The starting design was a 117-residue nanobody (VHH) directed at ketohydroxyglutarate aldolase from Azospirillaceae; the target sequence may represent just one domain of the enzyme. Every structure described here, and every effect on binding, came from computation rather than experiment.

Target: MPKITVNVLIADDKMDKFDEVIRACRRAGLQVEQEMPLTGTVTGLIESDVFDSLREIEGVSAVEVSRHIRTPPPIDQIQ

Starting nanobody: QVQLQESGGGLVQAGGSLRLSCAASGSTEGIDIMGWYRQAPGKQRELVAVILPRSTNYADSVKGRFTISRDNAKNTVYLQMDSLRPEDTAVYYCNAFDFGNGGTDYWGQGTQVTVSS

In silico complex, binder last:
Amino acid sequence: MPKITVNVLIADDKMDKFDEVIRACRRAGLQVEQEMPLTGTVTGLIESDVFDSLREIEGVSAVEVSRHIRTPPPIDQIQ
Amino acid sequence: QVQLQESGGGLVQAGGSLRLSCAASGSTEGIDIMGWYRQAPGKQRELVAVILPRSTNYADSVKGRFTISRDNAKNTVYLQMDSLRPEDTAVYYCNAFDFGNGGTDYWGQGTQVTVSS
């Protein structure tokens, strides 16, 4: 199961518990890379077969797979 | 506030089985996430398995061999460990995350699992 990069959005009504939600995400298997407390967003790595479980965590409003440019772009695209 | 007590560790031959137990006592009402971690000498503690309200997550190295389960009435989590290998040798730690108590992690003292070839 490869790891993927995800964006986790913290619910507006749980912004005062931002650190607690992130710790819960870590226990669910999220390897945190960046925290953005002003926007209520955290990015990190998680195994691709279990990232949906992050949605069970109280305070998580959305989980999105992050677009990443690790693969080369198509030849006719921006470099 | 929350105490975790592991049991069930020991010495077993490769290919054998063990069942670990972790009982939580104290103020457990806010605990939604429990899991097992392990640490071999000279290595960092690593996730083995975690159980959430509706799902479980396993390290790749133990998928298909280990099964986590939970008895909510007893606030106890179990780790059934089958087809054990020498590389499973480690101290196994129970973890409980209590979101309702300020996001506090609780850890047990650990139980040694040794798998001989």
């Amino acid at each position: 199961m490869p790891k993927i990069t995800v964006n986790v959005l913290i619910a507006d009504d749980k912004m005062d518990k931002f650190d607690e939600v992130i710790r819960a995400c870590r226990r669910a298997g999220l390897q945190v890379e960046q925290e953005m407390p002003l926007t209520g967003t955290v990015t990190g790595l998680i195994e691709s077969d279990v990232f949906d479980s992050l949605r069970e965590i109280e305070g998580v409003s959305a989980v999105e797979v992050s677009r990443h440019i690790r693969t080369p772009p198509p030849i006719d695209q921006i470099q | 506030q929350v105490q975790l007590q592991e049991s069930g560790g020991g010495l077993v031959q490769a290919g054998g089985s063990l069942r670990l137990s972790c009982a939580a006592s104290g103020s457990t009402e806010g605990i939604d996430i429990m899991g097992w971690y392990r640490q071999a000498p000279g290595k960092q503690r690593e996730l083995v398995a975690v159980i959430l309200p509706r799902s479980t997550n396993y390290a790749d190295s133990v998928k298909g061999r280990f099964t986590i389960s939970r008895d909510n009435a007893k606030n106890t989590v179990y780790l059934q460990m089958d087809s054990l290998r020498p590389e499973d040798t480690a101290v196994y730690y129970c973890n409980a995350f209590d979101f309702g108590n300020g996001g506090t992690d609780y850890w047990g003292q650990g139980t040694q699992v040794t798998v001989s070839s």

Residues are numbered sequentially along each chain, not by an antibody scheme. The nanobody sat across the target helix bearing E20, V21, R23, A24, R27 and A28. From CDR1, I33 rested on target A24. In CDR3, F97 lay over target R23, A24 and R27, while F99 reached target K17, E20, V21 and E58. Target R27 was held by a salt bridge from D105 and by framework residues Y37 and W107. CDR2 hydrogen-bonded to target E56, and at the edge, framework K63 paired with target E47 and D49.

Each design was made from, and compared with, the best one so far, called the parent. All replacements are in the nanobody.

Y58F+F99H+D105S was strongly disfavored by the calculation. No reliable binding mode emerged, so only the old contacts offer clues. D105S removed the charge that paired with target R27, and F99H put a more polar ring against target V21 and its neighbors. Binder Y58 had only grazed target E47. The blame could not be divided among the three.

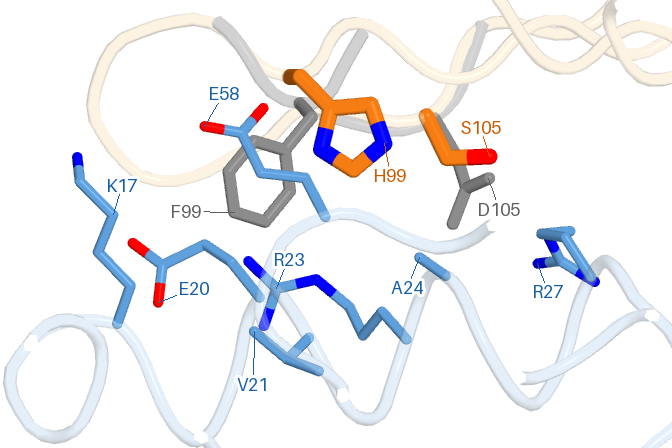
F99H and D105S laid onto the parent's pose near target V21 and R27, with old side chains gray, new ones orange and target residues blue. Dashes in these pictures mark polar contacts in a single prediction; a bond that most other predictions lack is treated as absent in the text.

F97Y+F99D+G102D was predicted to bind more weakly. Y97 kept the ring's packing and added a hydrogen bond to the backbone of target E20. However, D99 gave up the phenylalanine's packing and brought a negative charge near target E58, while D102 lost the glycine's backbone bond to target R23. Adding acids beside a surface already carrying glutamates probably outweighed any benefit from the tyrosine.

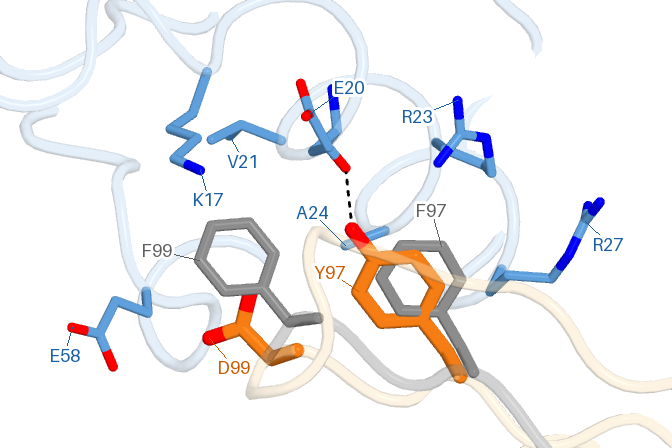
F97Y and F99D with target E20, R23, R27 and E58.

D32Q+I33L+P53R+F97Y was predicted to bind more tightly and became the parent. Where D32 had made no lasting contact, the longer, neutral Q32 hydrogen-bonded to both the backbone and side chain of target E58. R53 made a backbone hydrogen bond to target E56, which the proline had only brushed. L33 stayed on target A24, and Y97 again reached the backbone of target E20. The added polar contacts plausibly explain the gain, though this design isolated none of them.

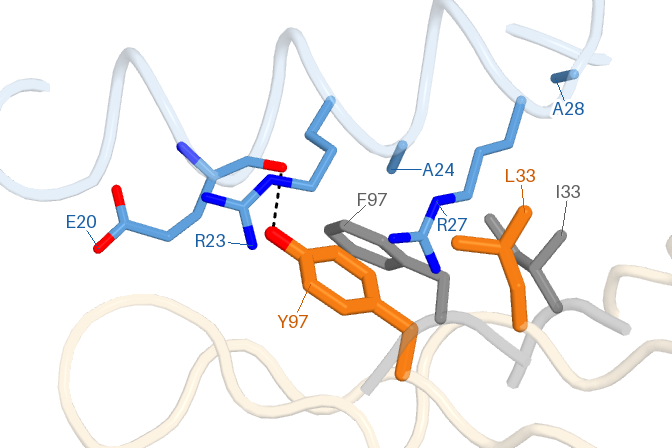
F97Y and I33L with target E20, R23, A24 and R27.

N57R+N95L+Y97W+D105S was predicted to be severely damaging, and the model found no dependable pose. All four original residues had engaged target R27: N57 bonded to its backbone, N95 hydrogen-bonded to it, Y97 lay against it and D105 balanced its charge. Stripping polar partners from an arginine while introducing another arginine nearby was a likely cause.

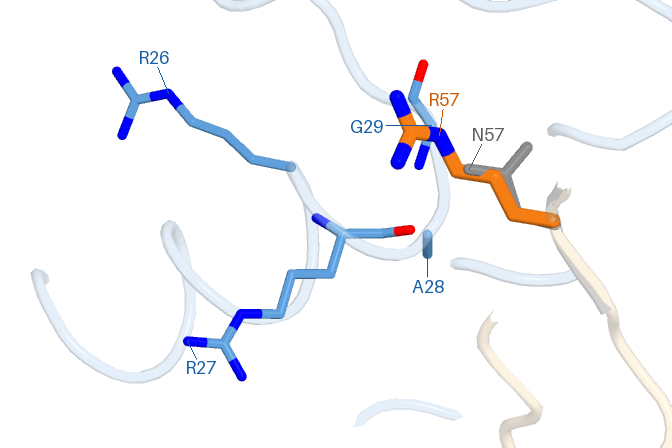
N57R laid onto the parent's pose beside target R27, A28 and G29.

V50R+N95S+Y97H+G102S left the nanobody much less likely to bind, by the model, with no credible placement on the target. Binder V50 had rested against target R27, so an arginine there may have brought both crowding and repulsion. The design also shortened N95, another partner of that arginine, and exchanged the ring at 97. G102 had been only marginally in contact.

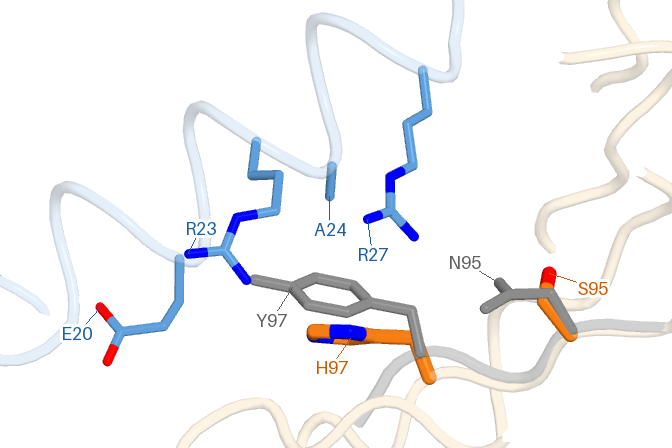
Y97H and N95S laid onto the parent's pose near target E20, R23 and R27.

L33Y was predicted to destabilize the complex greatly, to the point that no pose could be trusted. L33 had sat on target A24. An alanine on a helix lets a partner approach closely, and the space left there probably suited a medium aliphatic side chain but could not take a tyrosine ring.

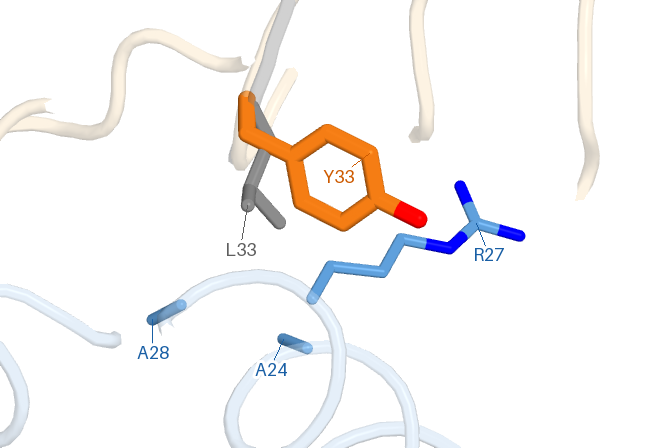
L33Y laid onto the parent's pose at target A24, R27 and A28.

With N57L, predicted binding was much weaker. The asparagine had hydrogen-bonded to the backbone of target R27 and lain against target A28. Leucine, similar in size but unable to make that bond, only skimmed the area. Target R27 also lost its hydrogen bond to Y37 and its packing with Y97, suggesting that the amide helped seat the nanobody on this end of the helix.

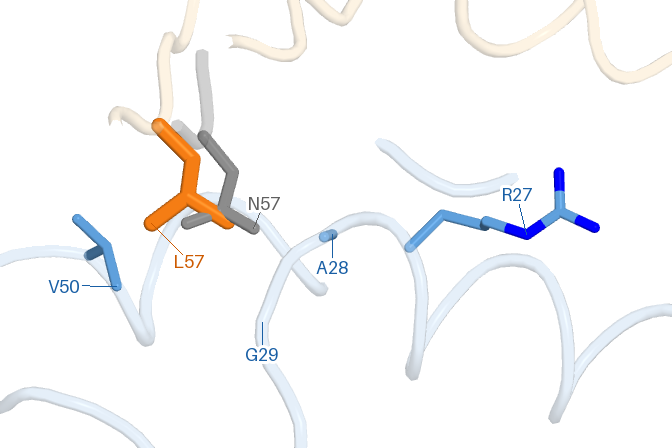
N57L with target R27, A28, G29 and V50.

The calculation heavily disfavored S55T. Serine had hydrogen-bonded to target E56 through both backbone and side chain; threonine did neither, retaining only the packing on target S53. Binder R54 gained a salt bridge to target E56, but Q32 lost a hydrogen bond to target E58. The branched side chain may have interfered with the close approach of the CDR2 backbone.

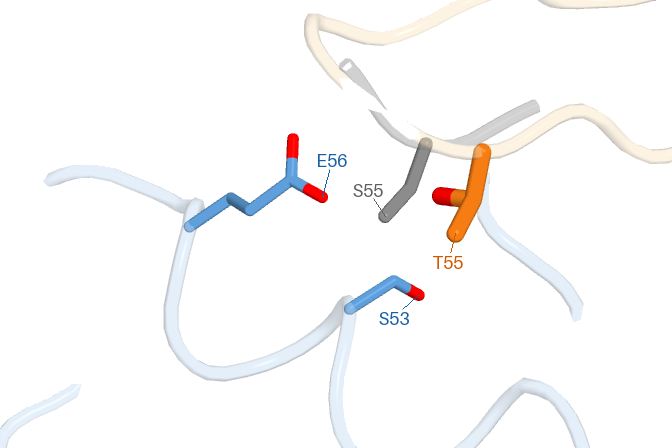
S55T beside target S53 and E56.

E29F+Q32S+L33I+Y97F was predicted to destabilize the complex. The short S32 no longer reached target E58, and F97 kept its packing but lacked the hydroxyl that had bonded to the backbone of target E20. I33 still covered target A24 and also met R27, while binder position 29 stayed out of the interface. The lost hydrogen bonds were the most evident explanation.

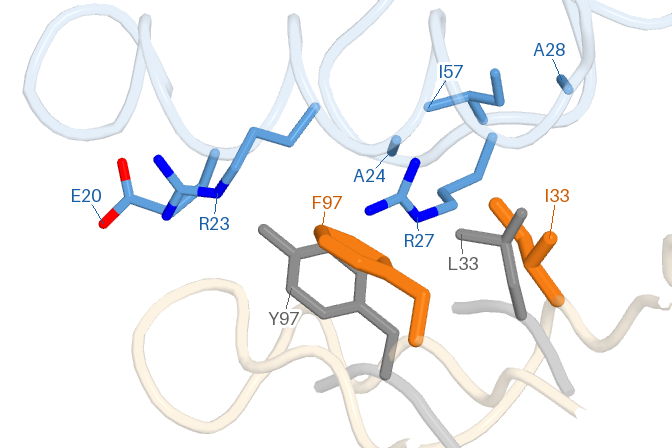
Y97F and L33I with target E20, A24, R27 and A28.

M34T+F99L+G100E was favored by the calculation and replaced the parent. E100 formed a salt bridge with target K17, where glycine had offered no stable contact. L99 covered less than phenylalanine but remained on target E20, V21 and E58. Position 34 had no steady contact before or after. Elsewhere, Q32 settled against target E58 and framework L47 against target R27. The new charge pair was a possible contributor, but the three replacements were not separated here.

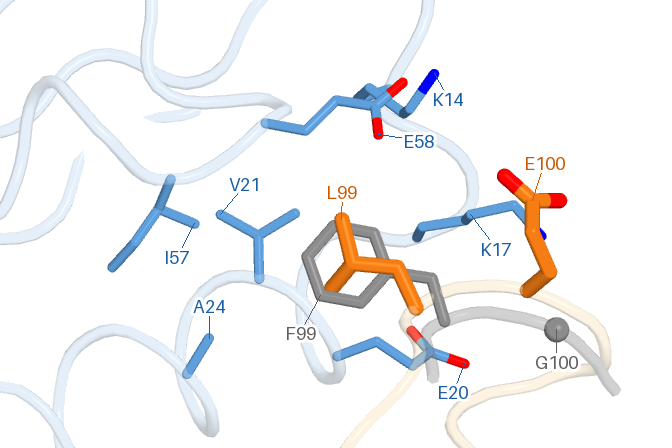
F99L and G100E with target K17, E20, V21 and E58.

V50G+L52Y+R53I+Y97F was far less likely to bind, by the model, and gave no convincing pose. It enlarged L52, which had fitted against target A28, E56 and I57, and altered R53, whose backbone bonded to target E56. It also removed the Y97 hydroxyl, which in this parent reached target R23 as well as E20. Binder V50 had made only light contact. Disturbing CDR2 and CDR3 together may have been too much.

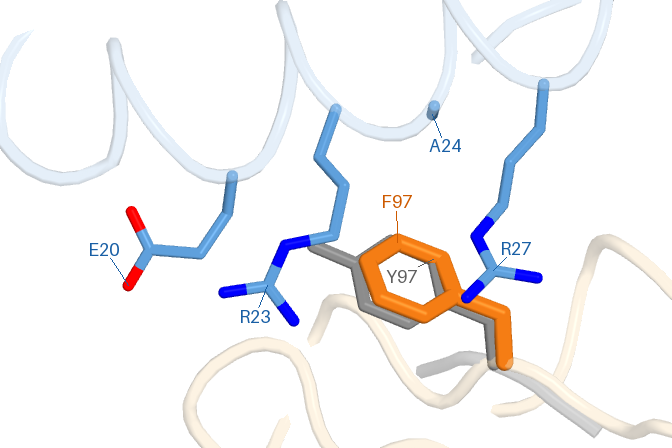
Y97F near target E20, R23, A24 and R27.

Y97H was predicted to be highly damaging. Tyrosine had spread across target R23, A24 and R27 and hydrogen-bonded to target R23 and the E20 backbone. Histidine made only glancing contact with these residues, and a new salt bridge from D105 to target R23 did not compensate. The smaller, more polar ring apparently supplied neither the reach nor the packing surface.

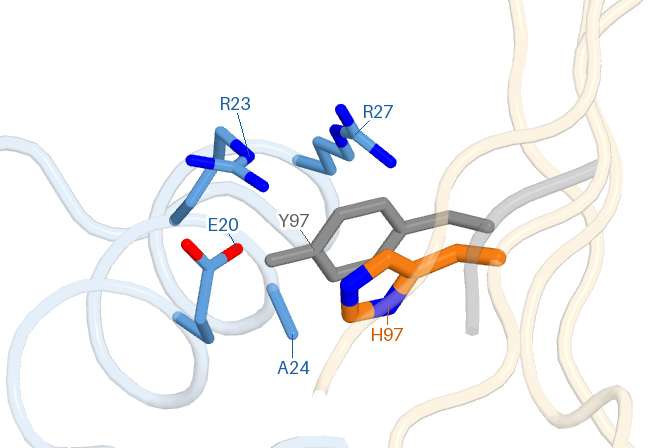
Y97H against target E20, R23, A24 and R27.

L99F was predicted to be tolerated, with essentially no change, and the parent was kept. The ring extended the packing to target K17 and A24, but the salt bridge between E100 and target K17 disappeared, as did some packing by Q32 and L33. These effects may have cancelled. Either hydrophobic residue served here, so leucine alone was unlikely to explain the earlier gain from M34T+F99L+G100E.

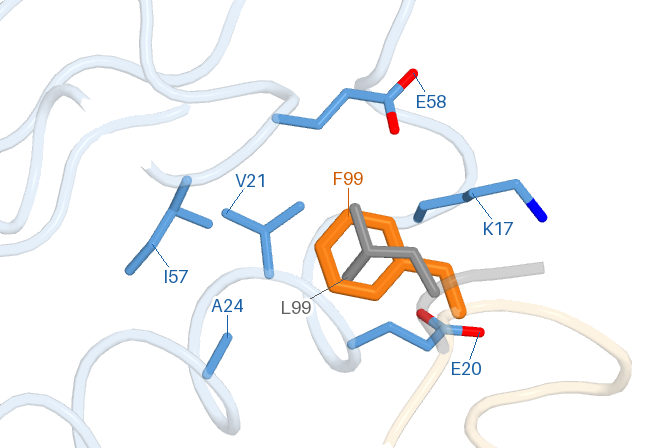
L99F with target K17, E20, V21, A24 and E58.

Y97F alone was predicted to bind more weakly. The ring stayed on target R23, A24 and R27, but the hydrogen bonds to target R23 and the E20 backbone were gone, and a new backbone bond from G103 to target R23 did not make up for them. This isolated the value of the hydroxyl. The loss was smaller than with histidine, suggesting that the six-membered ring mattered in its own right.

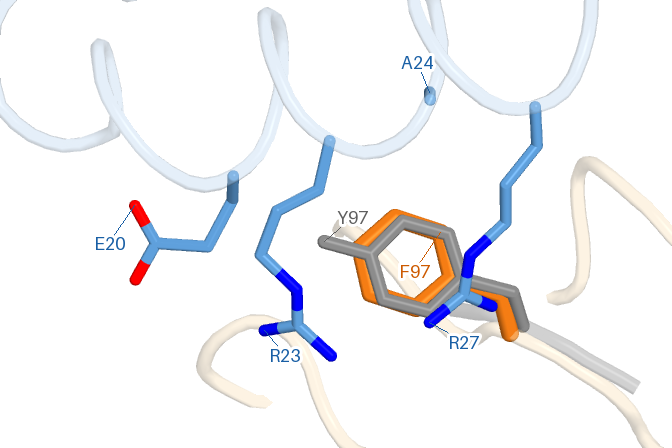
Y97F against target E20, R23, A24 and R27.

L52Y drew a large penalty from the calculation. Tyrosine still touched target A28 and I57 but traded the leucine's contact with target E56 for one with target S53. Binder R53, R54 and S55 all lost their backbone hydrogen bonds to target E56. The larger ring seems to have levered CDR2 away from that residue, a cost that new polar contacts elsewhere did not offset.

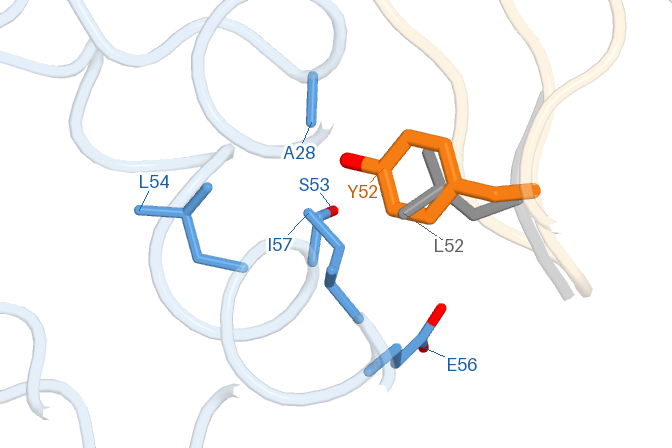
L52Y among target A28, S53, E56 and I57.

L33I+V50Y+S55F+E100Q was predicted to bind far more weakly, and its position on the target could not be established. F55 placed a large ring where even threonine had been costly, and Y50 added bulk beside target R27 and A28. Q100 gave up the charge that paired with target K17. Crowding in CDR2 was a reasonable suspect, whereas isoleucine at 33 had been accommodated in the starting design.

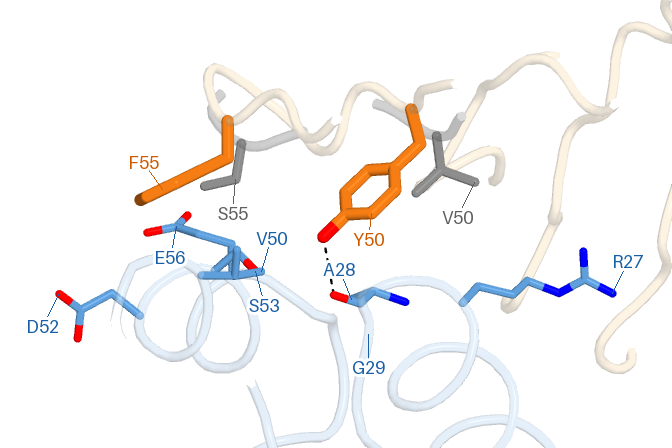
S55F and V50Y near target R27, A28, S53 and E56.

L33G+L52G+S55A+L99I was also strongly disfavored by the calculation, with no well-defined complex. The glycines removed the side chains that had covered target A24, R27, A28 and I57, probably emptying much of the hydrophobic interface. The effects of dropping the hydroxyl at 55, or of changing the branching at 99 beside target V21, could not be read separately.

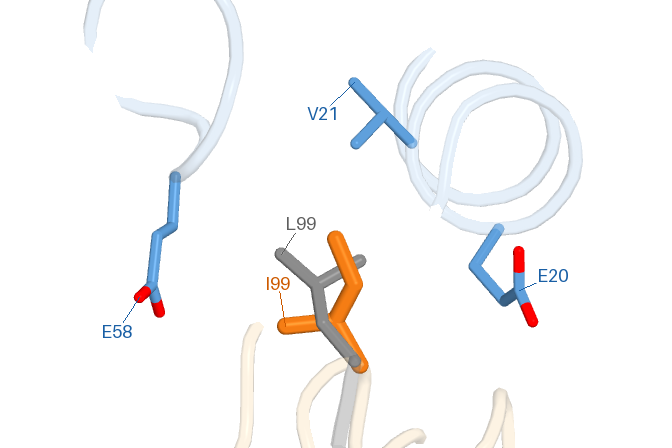
L99I near target E20, V21 and E58.

S55G was predicted to stabilize the complex and was adopted as the parent. Glycine gave up the serine's packing on target S53 and its side-chain hydrogen bond to target E56, but kept the backbone bond. L52 now reached target S53, and L33 reached target A28. Taken with S55T, this suggested that the hydroxyl was dispensable, and that a minimal, flexible residue let the loop settle closer.

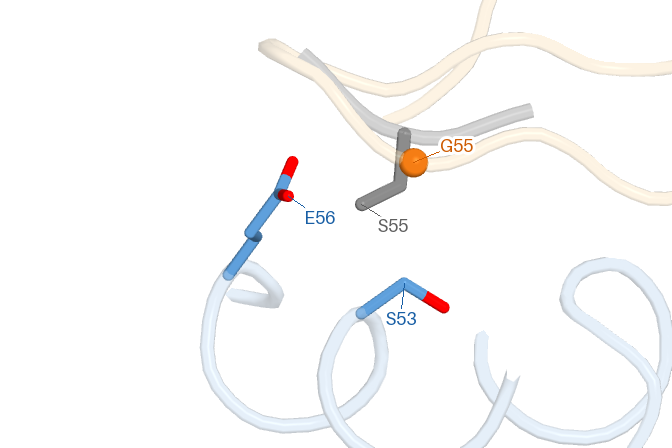
S55G beside target S53 and E56.

L99Y was disfavored by the calculation. Tyrosine hydrogen-bonded to the backbone of target E58 but lost the leucine's contact with target V21. Q32 lost a hydrogen bond to target E58, and the packing gained with G55 disappeared. Since phenylalanine had been tolerated in the preceding parent, the hydroxyl was the likelier problem than ring size, perhaps drawing the side chain off the valine and competing with Q32.

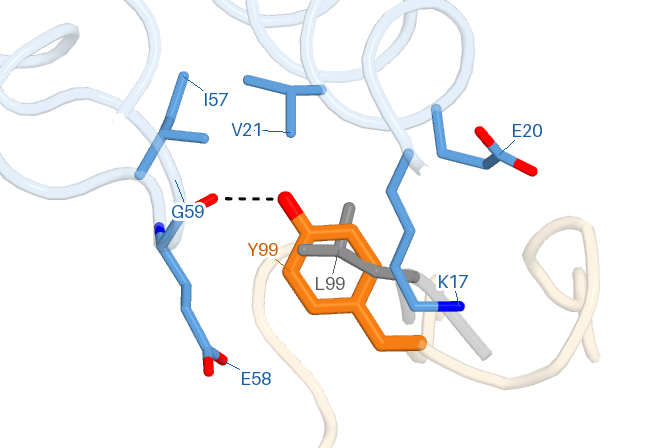
L99Y with target E20, V21 and E58.

The best design overall carried D32Q+I33L+M34T+P53R+S55G+F97Y+F99L+G100E. It was predicted to bind much more tightly than the starting nanobody, with a confidently modelled interface.

Best design: QVQLQESGGGLVQAGGSLRLSCAASGSTEGIQLTGWYRQAPGKQRELVAVILRRGTNYADSVKGRFTISRDNAKNTVYLQMDSLRPEDTAVYYCNAYDLENGGTDYWGQGTQVTVSS

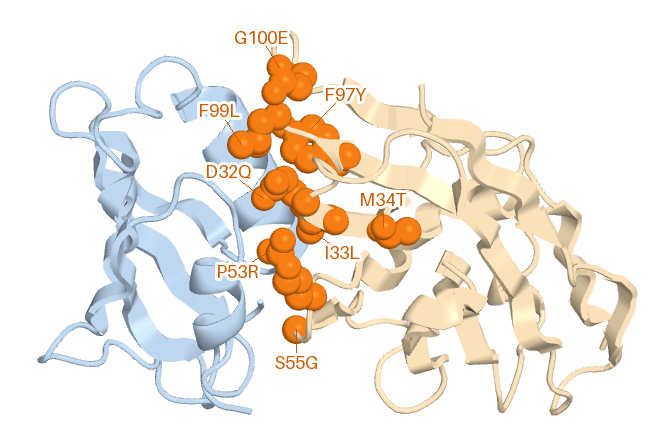
The whole final complex, with the target pale blue, the nanobody pale orange and side chains that differ from the start as orange spheres.

For this target, the predictions favored close hydrophobic packing on the helix, bordered by hydrogen bonds. Tyrosine was preferred at binder position 97, with its ring over target R23, A24 and R27 and its hydroxyl at the E20 backbone. Medium aliphatic residues suited binder positions 33 and 52, covering target A24, A28 and I57. Leucine or phenylalanine suited binder position 99, on target V21.

Around this core, the predictions favored asparagine at binder position 57 for the backbone of target R27, and glycine at 55, with the backbone of binder residues 53 to 55 bonded to target E56. Binder Q32 at target E58, E100 at target K17 and D105 at target R27 also featured in the best design, but were only ever changed alongside other residues, so their individual worth was less certain.

The replacements to avoid, by the model, were tyrosine at binder positions 33, 52 or 99, threonine at 55, leucine at 57, and histidine or phenylalanine at 97. Combinations that added positive charge near target R27, removed its salt bridge or put an acid near target E58 were also disfavored.